Engineer: A tyrosine on a strand of the bacterial chaperone NapD sits amid the loops of our antibody Fv. Here are the sequences, numbered sequentially along each chain.

Target: MAIAGLLVHTLEEHLEDVEKQIKGMPEMTTYGKHQDQYVVVVAEAPSDQMEERVDHIKELEGVLTIYTTYVTIEDEI

Starting design: VH: EVQLVESGAEVKKPGASVKVSCKASGYTKTIELTTWVRQAPGQGLEWMGWIFAQLGATNYAQRLQGRVTMTTDTSTSTAYMELRSLRSDDTAVYYCARLLFILIGGRYTEVLPWGQGTLVTVSS VL: DIQMTQSPSSLSASVGDRVTITCRASQSIGNRLNWYQQKPGKAPKLLISAASTLQSGVPSRFSGSGSGTDFTLTISSLQPDDFATYYCQQDDDPPYTFGQGTKLEIK

The two are predicted to dock like this:
């Protein structure tokens, strides 16, 4: 399993709708907004599936880019 | 076990600034979202904002926008909250709470330790 | 801002009682509702997240339910250690507002 922080950059008029859709994704937890143009998200998924799961967000209407940071998995087996 | 220790109580005059620190011990190399909450004497809890250190992202309560700055120093595992232009109604206990994701038994576990609180008294 | 209204503001109960505290959000927040316990002079302690998820180390007599706008914290058999003030908090949309609190006292 991996955990990633995401800044989901959206068109301003799509920010609320994008956040709502991400809230419906079981692997994603939202933490509100940054600068009224980014949805702040933490994703937990198998390491080999993380890119695919993040790519589903990129497909949402109004998503421009996603900035991703992976937490170093310390003490992972 | 993760423990948070906040800086000591402060007495300030109106117009001054205060910077409260919140040092984590234990697991510190995970996603951290640090939240600051204050509580005026005899009152309920007020959310002030958060900083998501790894993303460089912040969100501040609208009524504090322009007066508050939240930062982190990852080398010392310390979060900071600075409140400027203090007023008497800023007298409160200031708490930090840090949302951490710690790997236990092959799964990430959310842990939300709180600091012990820092009393800031603003009086003339 | 999402307003959170707790009921009751205070109550007295005896050890062994079943206690119910409610929280109403001014708009739907899905399941993004947390419950905290706070004792005098101490920091709040998270009891329940996501409306119903019991936190590690929290006794099983505590439970949470609800979704949308109406939420309930239940203590199935009150113990002496449970006398405290309880807060709900939404984390659906910043500012992550708290309810005004419910003070639980021993009768």
């Amino acid at each position: 399993m991996a955990i990633a922080g995401l800044l989901v950059h959206t068109l301003e008029e799509h920010l609320e709708d994008v956040e709502k859709q991400i809230k419906g994704m079981p692997e994603m937890t939202t933490y509100g907004k940054h600068q009224d143009q980014y949805v702040v998200v933490v994703a937990e998924a198998p390491s080999d599936q993380m890119e695919e799961r993040v790519d589903h967000i990129k497909e949402l209407e109004g998503v421009l880019t996603i900035y991703t940071t992976y937490v170093t998995i310390e003490d992972e087996i | 076990e993760v423990q948070l220790v906040e800086s000591g109580a402060e007495v300030k005059k109106p117009g001054a600034s205060v910077k409260v620190s919140c040092k984590a011990s234990g697991y510190t190399k995970t996603i951290e979202l640090t939240t600051w909450v204050r509580q005026a004497p005899g009152q309920g809890l007020e959310w002030m904002g958060w900083i998501f250190a790894q993303l460089g992202a912040t969100n501040y309560a609208q009524r504090l926008q322009g007066r508050v700055t939240m930062t982190t120093d990852t080398s010392t595992s310390t979060a900071y909250m600075e409140l400027r232009s203090l007023r008497s109604d800023d007298t409160a206990v200031y708490y930090c709470a840090r949302l951490l994701f710690i790997l236990i038994g092959g799964r990430y576990t959310e842990v939300l330790p709180w600091g012990q609180g820092t009393l800031v008294t603003v009086s003339s | 801002d999402i307003q959170m209204t707790q009921s009751p503001s205070s109550l007295s109960a005896s050890v062994g009682d079943r206690v119910t505290i409610t929280c109403r959000a001014s708009q739907s927040i899905g399941n993004r509702l947390n419950w905290y316990q706070q004792k005098p002079g101490k920091a709040p302690k998270l009891l329940i997240s996501a409306a119903s998820t019991l936190q590690s180390g929290v006794p099983s007599r505590f439970s949470g339910s609800g979704s949308g706008t109406d939420f309930t914290l239940t203590i199935s058999s009150l113990q002496p250690d449970d006398f405290a003030t309880y807060y709900c908090q939404q984390d659906d949309d910043p500012p992550y507002t708290f309810g005004q609190g419910t003070k639980l006292e021993i009768k």

What surrounds that tyrosine?

Analyst: It is target Y31, in a strand running from T30 to H34. Other strands supply I3, V40, V42 and V71, and a helix presents E19 and K23. Every structure and outcome here is a computational prediction, untested by experiment. Each variant is compared with the incumbent, the best design so far.

Engineer: What about heavy I to T at position 31 with heavy W to M at position 50? I31 touches target I3, A4 and V71. W50 lies against target Y31 and V40 and hydrogen-bonds to the Y31 backbone.

Analyst: The pair is predicted to weaken binding. Heavy T31 touches Y70 instead, and M50 keeps only the Y31 contact. Light Y96 also loses its bonds to the target backbone. Smaller side chains probably cover this surface less well, though either replacement could be responsible.

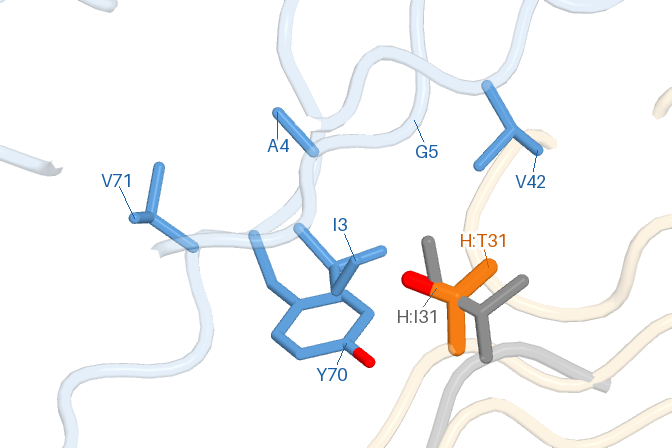
Heavy I to T at position 31 near target I3, A4, Y70 and V71, with the old side chain gray, the new orange and the target blue. These views use one predicted model apiece and draw its polar contacts as dashes; the text counts only contacts that most of the models share.

Engineer: And heavy W to S at position 50 with heavy L to I at position 55? L55 rests against target G5, L6, L7 and T69.

Analyst: The modelled interaction gets weaker. S50 makes no lasting contact, and I55 retains only L7 and T69. Serine seems too short, and isoleucine's earlier branch may fit less well.

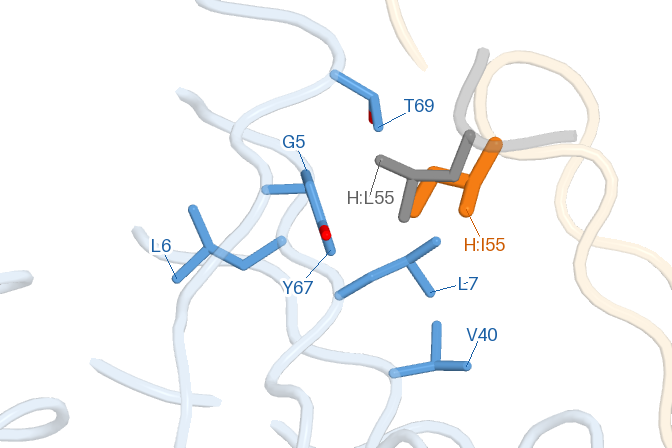
Heavy L to I at position 55, with target G5, L6, L7 and T69.

Engineer: Light P94 touches target G32. What does light P to K at position 94 do?

Analyst: It is predicted to weaken binding, and the lysine finds no stable partner. Proline's compact ring probably fits against the glycine while holding the loop's shape.

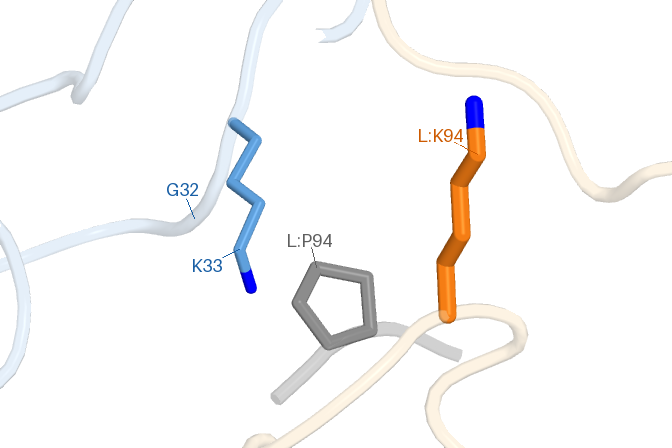
Light P to K at position 94, with target G32 and K33.

Engineer: Take heavy W to F at position 50 with light R to T at position 32. R32 hydrogen-bonds to the backbone and side chain of target T30.

Analyst: Predicted binding weakens. F50 touches G32 and V40 but lacks the ring NH that bonds to Y31, while light T32 meets K23 instead of T30. Both changes cost hydrogen bonds, a plausible explanation.

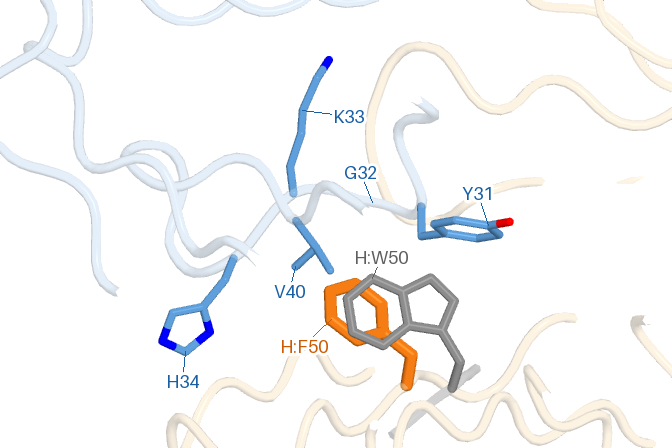
Heavy W to F at position 50, with target Y31, G32 and V40.

Engineer: How about heavy Q to E at position 54 with heavy F to L at position 101? Q54 contacts target T69, and F101 lies over I3 and V42.

Analyst: The modelled interaction gets much weaker. No reliable bound arrangement emerges, so contacts cannot say whether the added charge or the missing ring matters more.

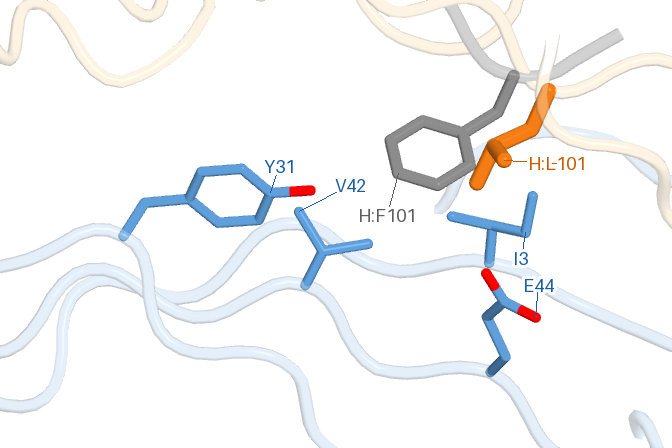
Heavy F to L at position 101, with target I3, Y31, V42 and E44.

Engineer: What if heavy W to I at position 50, the residue against target Y31 and V40, is the only replacement?

Analyst: That alone is predicted to weaken binding. Isoleucine holds no consistent contact. Together with methionine, serine and phenylalanine, it suggests this spot wants both tryptophan's broad ring and its hydrogen-bond donor.

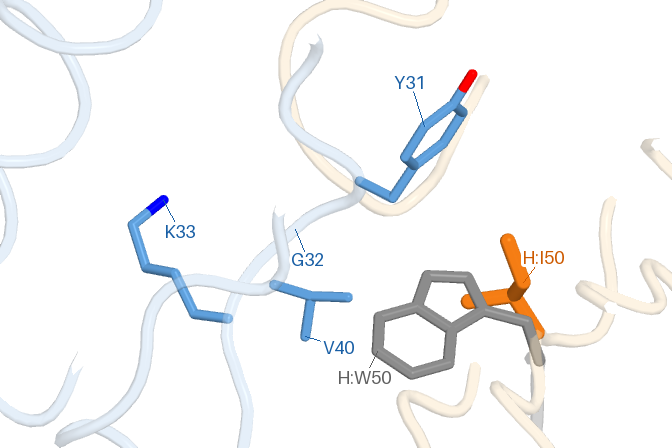
Heavy W to I at position 50, with target Y31, G32 and V40.

Engineer: Consider heavy I to Y at position 31, beside target I3, A4 and V71.

Analyst: Predicted binding stays about the same, so the incumbent remains. The new tyrosine leaves I3, touches A4, G5, T69 and V71, and hydrogen-bonds to G5 and T69. Those bonds may merely repay the cost of stripping water from polar groups.

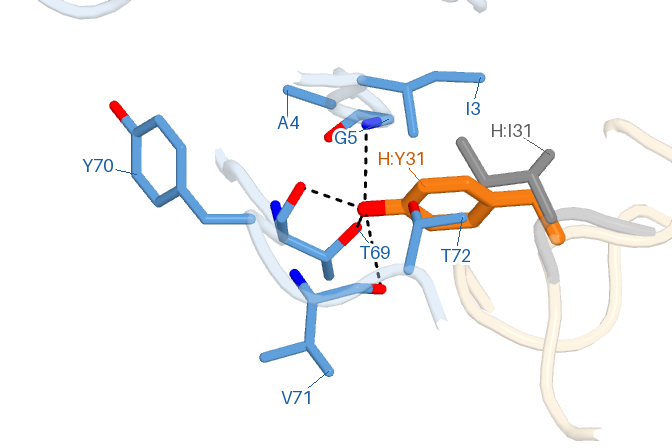
Heavy I to Y at position 31, with target A4, G5, T69 and V71.

Engineer: Next is heavy G to R at position 56 with light Y to R at position 96. G56 grazes target H34, and Y96 hydrogen-bonds to the backbone of Y31 and G32.

Analyst: Together they are predicted to weaken binding. R56 still only brushes H34. R96 touches Y31 but bonds to the T30 backbone, which light R32 releases. The light-chain arginines may compete, although the heavy replacement could also contribute.

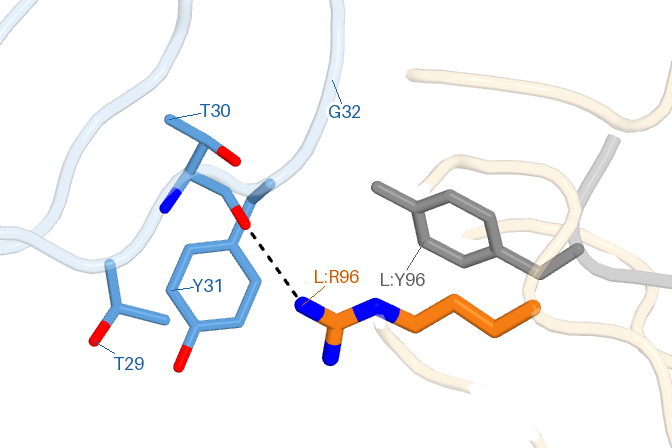
Light Y to R at position 96, with target T30, Y31 and G32.

Engineer: Heavy T58 makes a backbone hydrogen bond to target H34. What follows from heavy T to I at position 58?

Analyst: The modelled interaction is essentially unchanged, and we keep threonine. Isoleucine preserves the bond, as expected for one made by the main chain, and adds no contact.

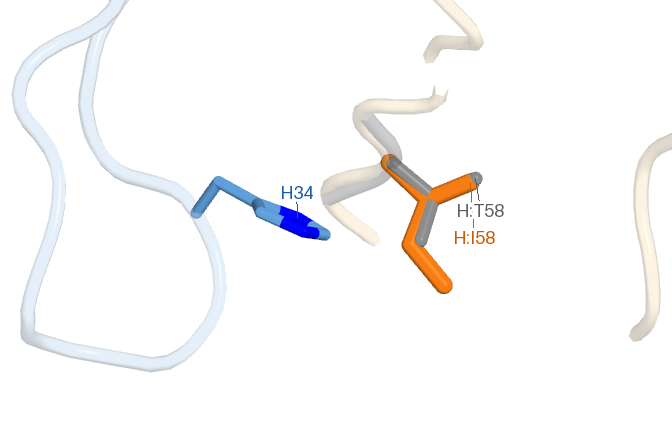
Heavy T to I at position 58, with target H34.

Engineer: And heavy A to V at position 57 with heavy F to L at position 101? A57 touches target H34, and F101 covers I3 and V42.

Analyst: This variant is predicted to weaken binding. V57 adds L7, while L101 trades V42 for E44. The hydrogen bonds from heavy W50 and T58 disappear, suggesting that the fit along the strand shifts.

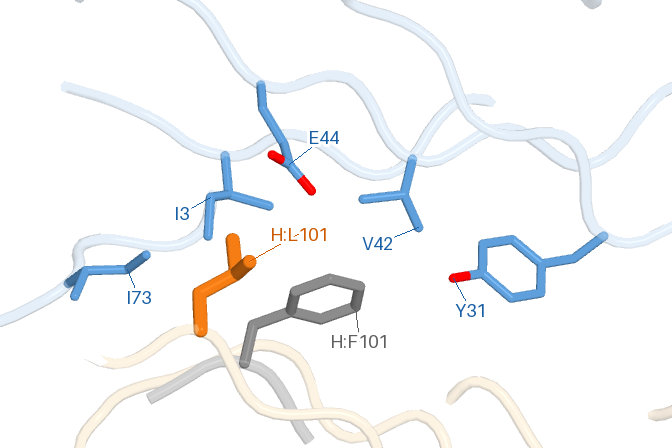
Heavy F to L at position 101, with target I3, V42 and E44.

Engineer: Suppose heavy Y to P at position 108 accompanies light Y to R at position 96. Y108 contacts target A2, I3 and E44, and Y96 holds the strand backbone.

Analyst: Here the modelled interaction gets weaker. P108 touches M1, I3 and I73. R96 again bonds to the T30 backbone, and light R32 loses its bond to that side chain. The recurring disturbance casts suspicion on R96 without isolating it.

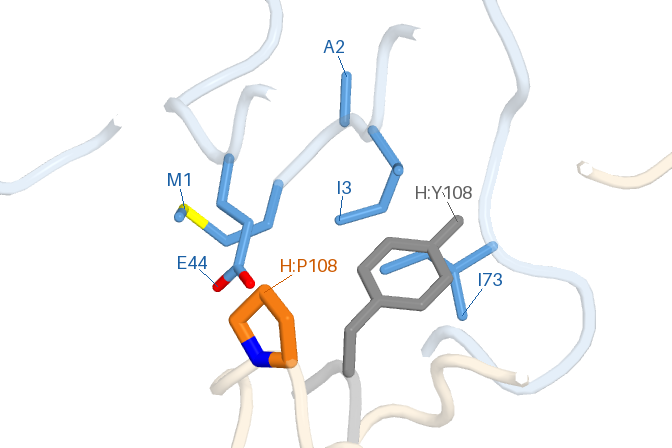
Heavy Y to P at position 108, with target M1, A2, I3, E44 and I73.

Engineer: What about light R to T at position 32 by itself, at the residue bonded to target T30?

Analyst: It is predicted to weaken binding. Threonine only skims K23, and a new bond from heavy E110 to target Y31 does not compensate. Arginine's length is probably needed to reach T30.

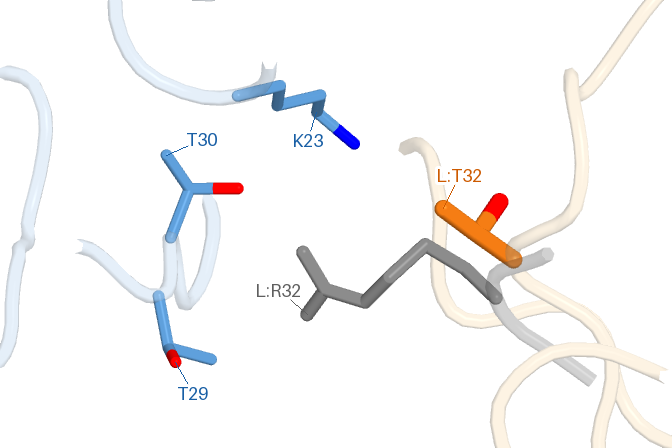
Light R to T at position 32, with target K23 and T30.

Engineer: Heavy L103 lies against target E76. How does heavy L to G at position 103 fare?

Analyst: The modelled interaction gets stronger, making this the incumbent. Glycine just brushes I73, and heavy F101 gains target Y31, though light Y96 loses its G32 bond. Removing a greasy side chain beside an acid, or freeing the loop, may let it settle better.

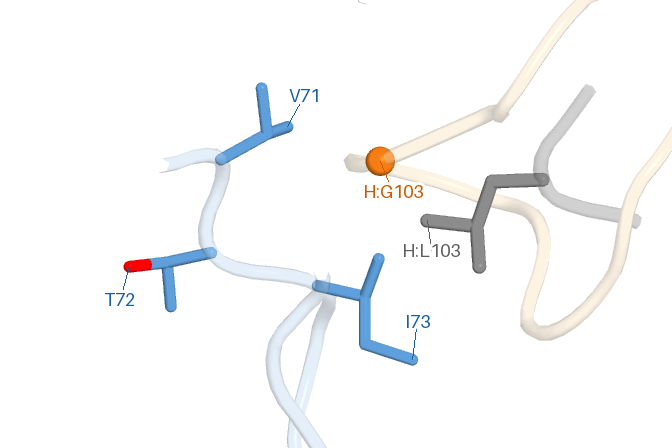
Heavy L to G at position 103, with the old binder laid onto the new pose near target V71, T72 and I73.

Engineer: Now take heavy F to L at position 101 with light D to H at position 92. F101 touches target I3, Y31 and V42, while D92 forms a salt bridge and a backbone hydrogen bond with K23.

Analyst: These are predicted to weaken binding greatly. L101 keeps only V42. H92 merely touches K23, whose salt bridge passes to light D93. Lost nonpolar contact and lost charge could both matter.

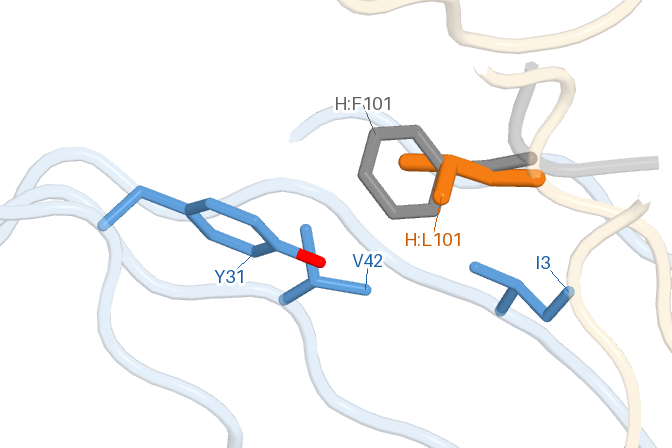
Heavy F to L at position 101, with target I3, Y31 and V42.

Engineer: Heavy G105 has no regular target partner. What about heavy G to N at position 105?

Analyst: Predicted binding hardly moves, so glycine stays. Asparagine finds no partner either and probably faces solvent. Heavy I102 gains contact with I3 and V71, without evident benefit.

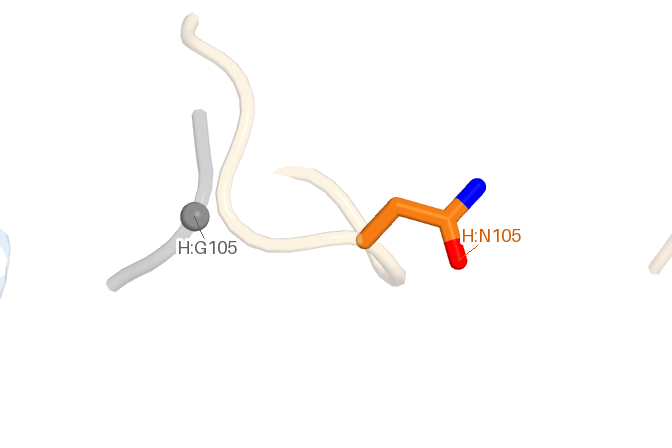
Heavy G to N at position 105, with the old binder laid onto the new pose and no target residue close enough to draw.

Engineer: And heavy F to L at position 101 with heavy R to G at position 107? F101 spans target I3, Y31 and V42, while R107 makes no sustained contact.

Analyst: The modelled interaction gets far weaker. L101 loses Y31, and G107 grazes I3 and I73. Every variant carrying L101 has fared worse, which suggests the ring matters, although that replacement never appears alone.

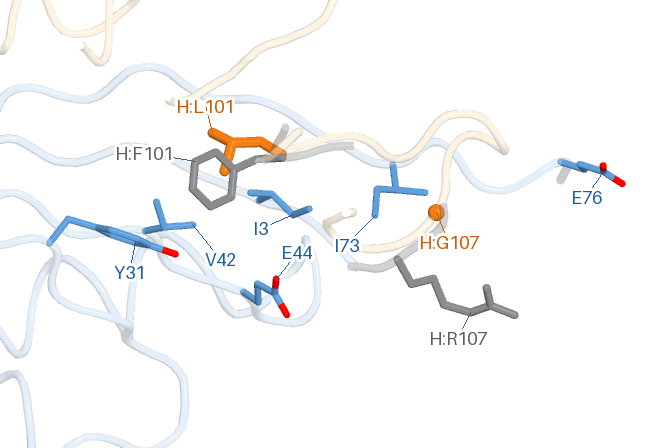
Heavy F to L at position 101 and R to G at position 107, with target I3, Y31, V42 and I73.

Engineer: Consider heavy T to Y at position 58 with heavy I to P at position 102. T58 has its backbone bond to target H34, and I102 lightly touches I3.

Analyst: The combination is predicted to strengthen binding and becomes the incumbent. Y58 keeps that bond, leans against H34 and hydrogen-bonds to Q35, contacts isoleucine did not make. P102 settles against I3 and V71 and may stiffen the loop. Either could account for the gain.

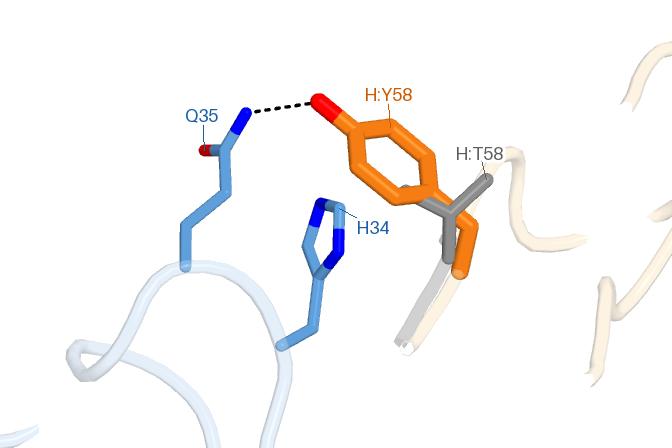
Heavy T to Y at position 58, with target H34 and Q35.

Engineer: What of heavy I to L at position 31 with heavy I to G at position 104? I31 now touches target A4 and V71, and I104 has no persistent contact.

Analyst: The modelled interaction gets stronger, and both replacements are kept. L31 touches only V71, and G104 remains without a partner. Heavy L99 regains target Y31 as heavy F52 loses it, and heavy Y108 reaches M1. These contacts do not clearly explain the gain.

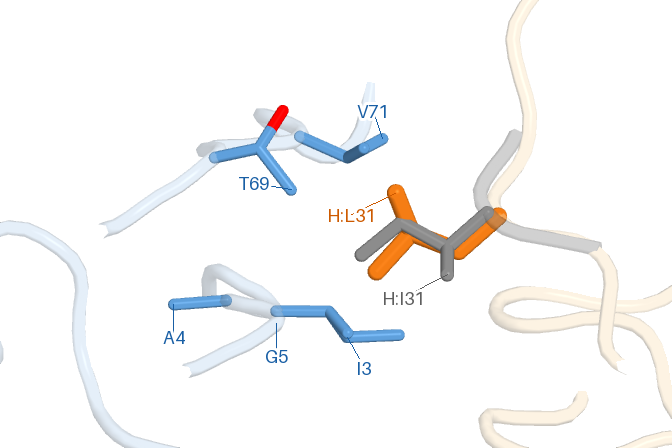
Heavy I to L at position 31, with target I3, A4 and V71.

Engineer: Which design comes out best, and what does this target want?

Analyst: That last incumbent, with heavy L31, Y58, P102, G103 and G104. It is predicted to bind far more strongly than the start, with a confidently modelled interface.

Final design: VH: EVQLVESGAEVKKPGASVKVSCKASGYTKTLELTTWVRQAPGQGLEWMGWIFAQLGAYNYAQRLQGRVTMTTDTSTSTAYMELRSLRSDDTAVYYCARLLFPGGGGRYTEVLPWGQGTLVTVSS VL: DIQMTQSPSSLSASVGDRVTITCRASQSIGNRLNWYQQKPGKAPKLLISAASTLQSGVPSRFSGSGSGTDFTLTISSLQPDDFATYYCQQDDDPPYTFGQGTKLEIK

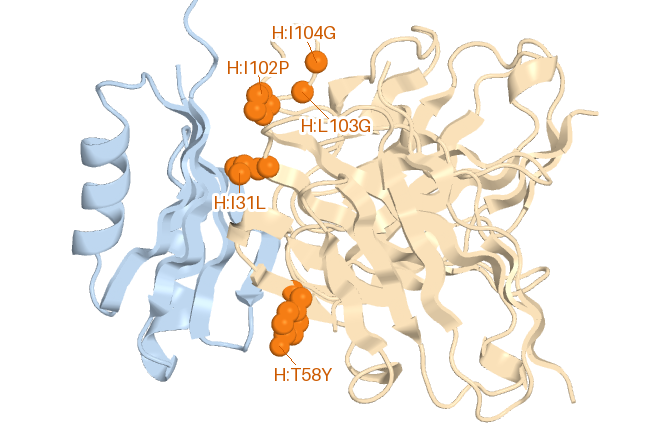
The whole final complex, with the target pale blue, the binder pale orange and side chains that differ from the start as orange spheres.

Analyst: The predictions favor nonpolar cover around target Y31, I3, V40 and V42, from the rings of heavy W50, F52 and F101, with heavy L55 over G5 and L6. They favor hydrogen bonds along the strand from T30 to H34, through heavy W50, Y58 and N59 and light R32 and Y96. Acidic light D92 and D93 complement target K23 and K33, and light P94 suits G32.

Glycine is preferred over leucine at heavy 103. Heavy Y58 with P102, and L31 with G104, are supported only as pairs. The clearest things to avoid are a smaller residue at heavy 50, a short one at light 32 and lysine at light 94. Leucine at heavy 101 and arginine at light 96 also look unfavorable, though both always come with another replacement.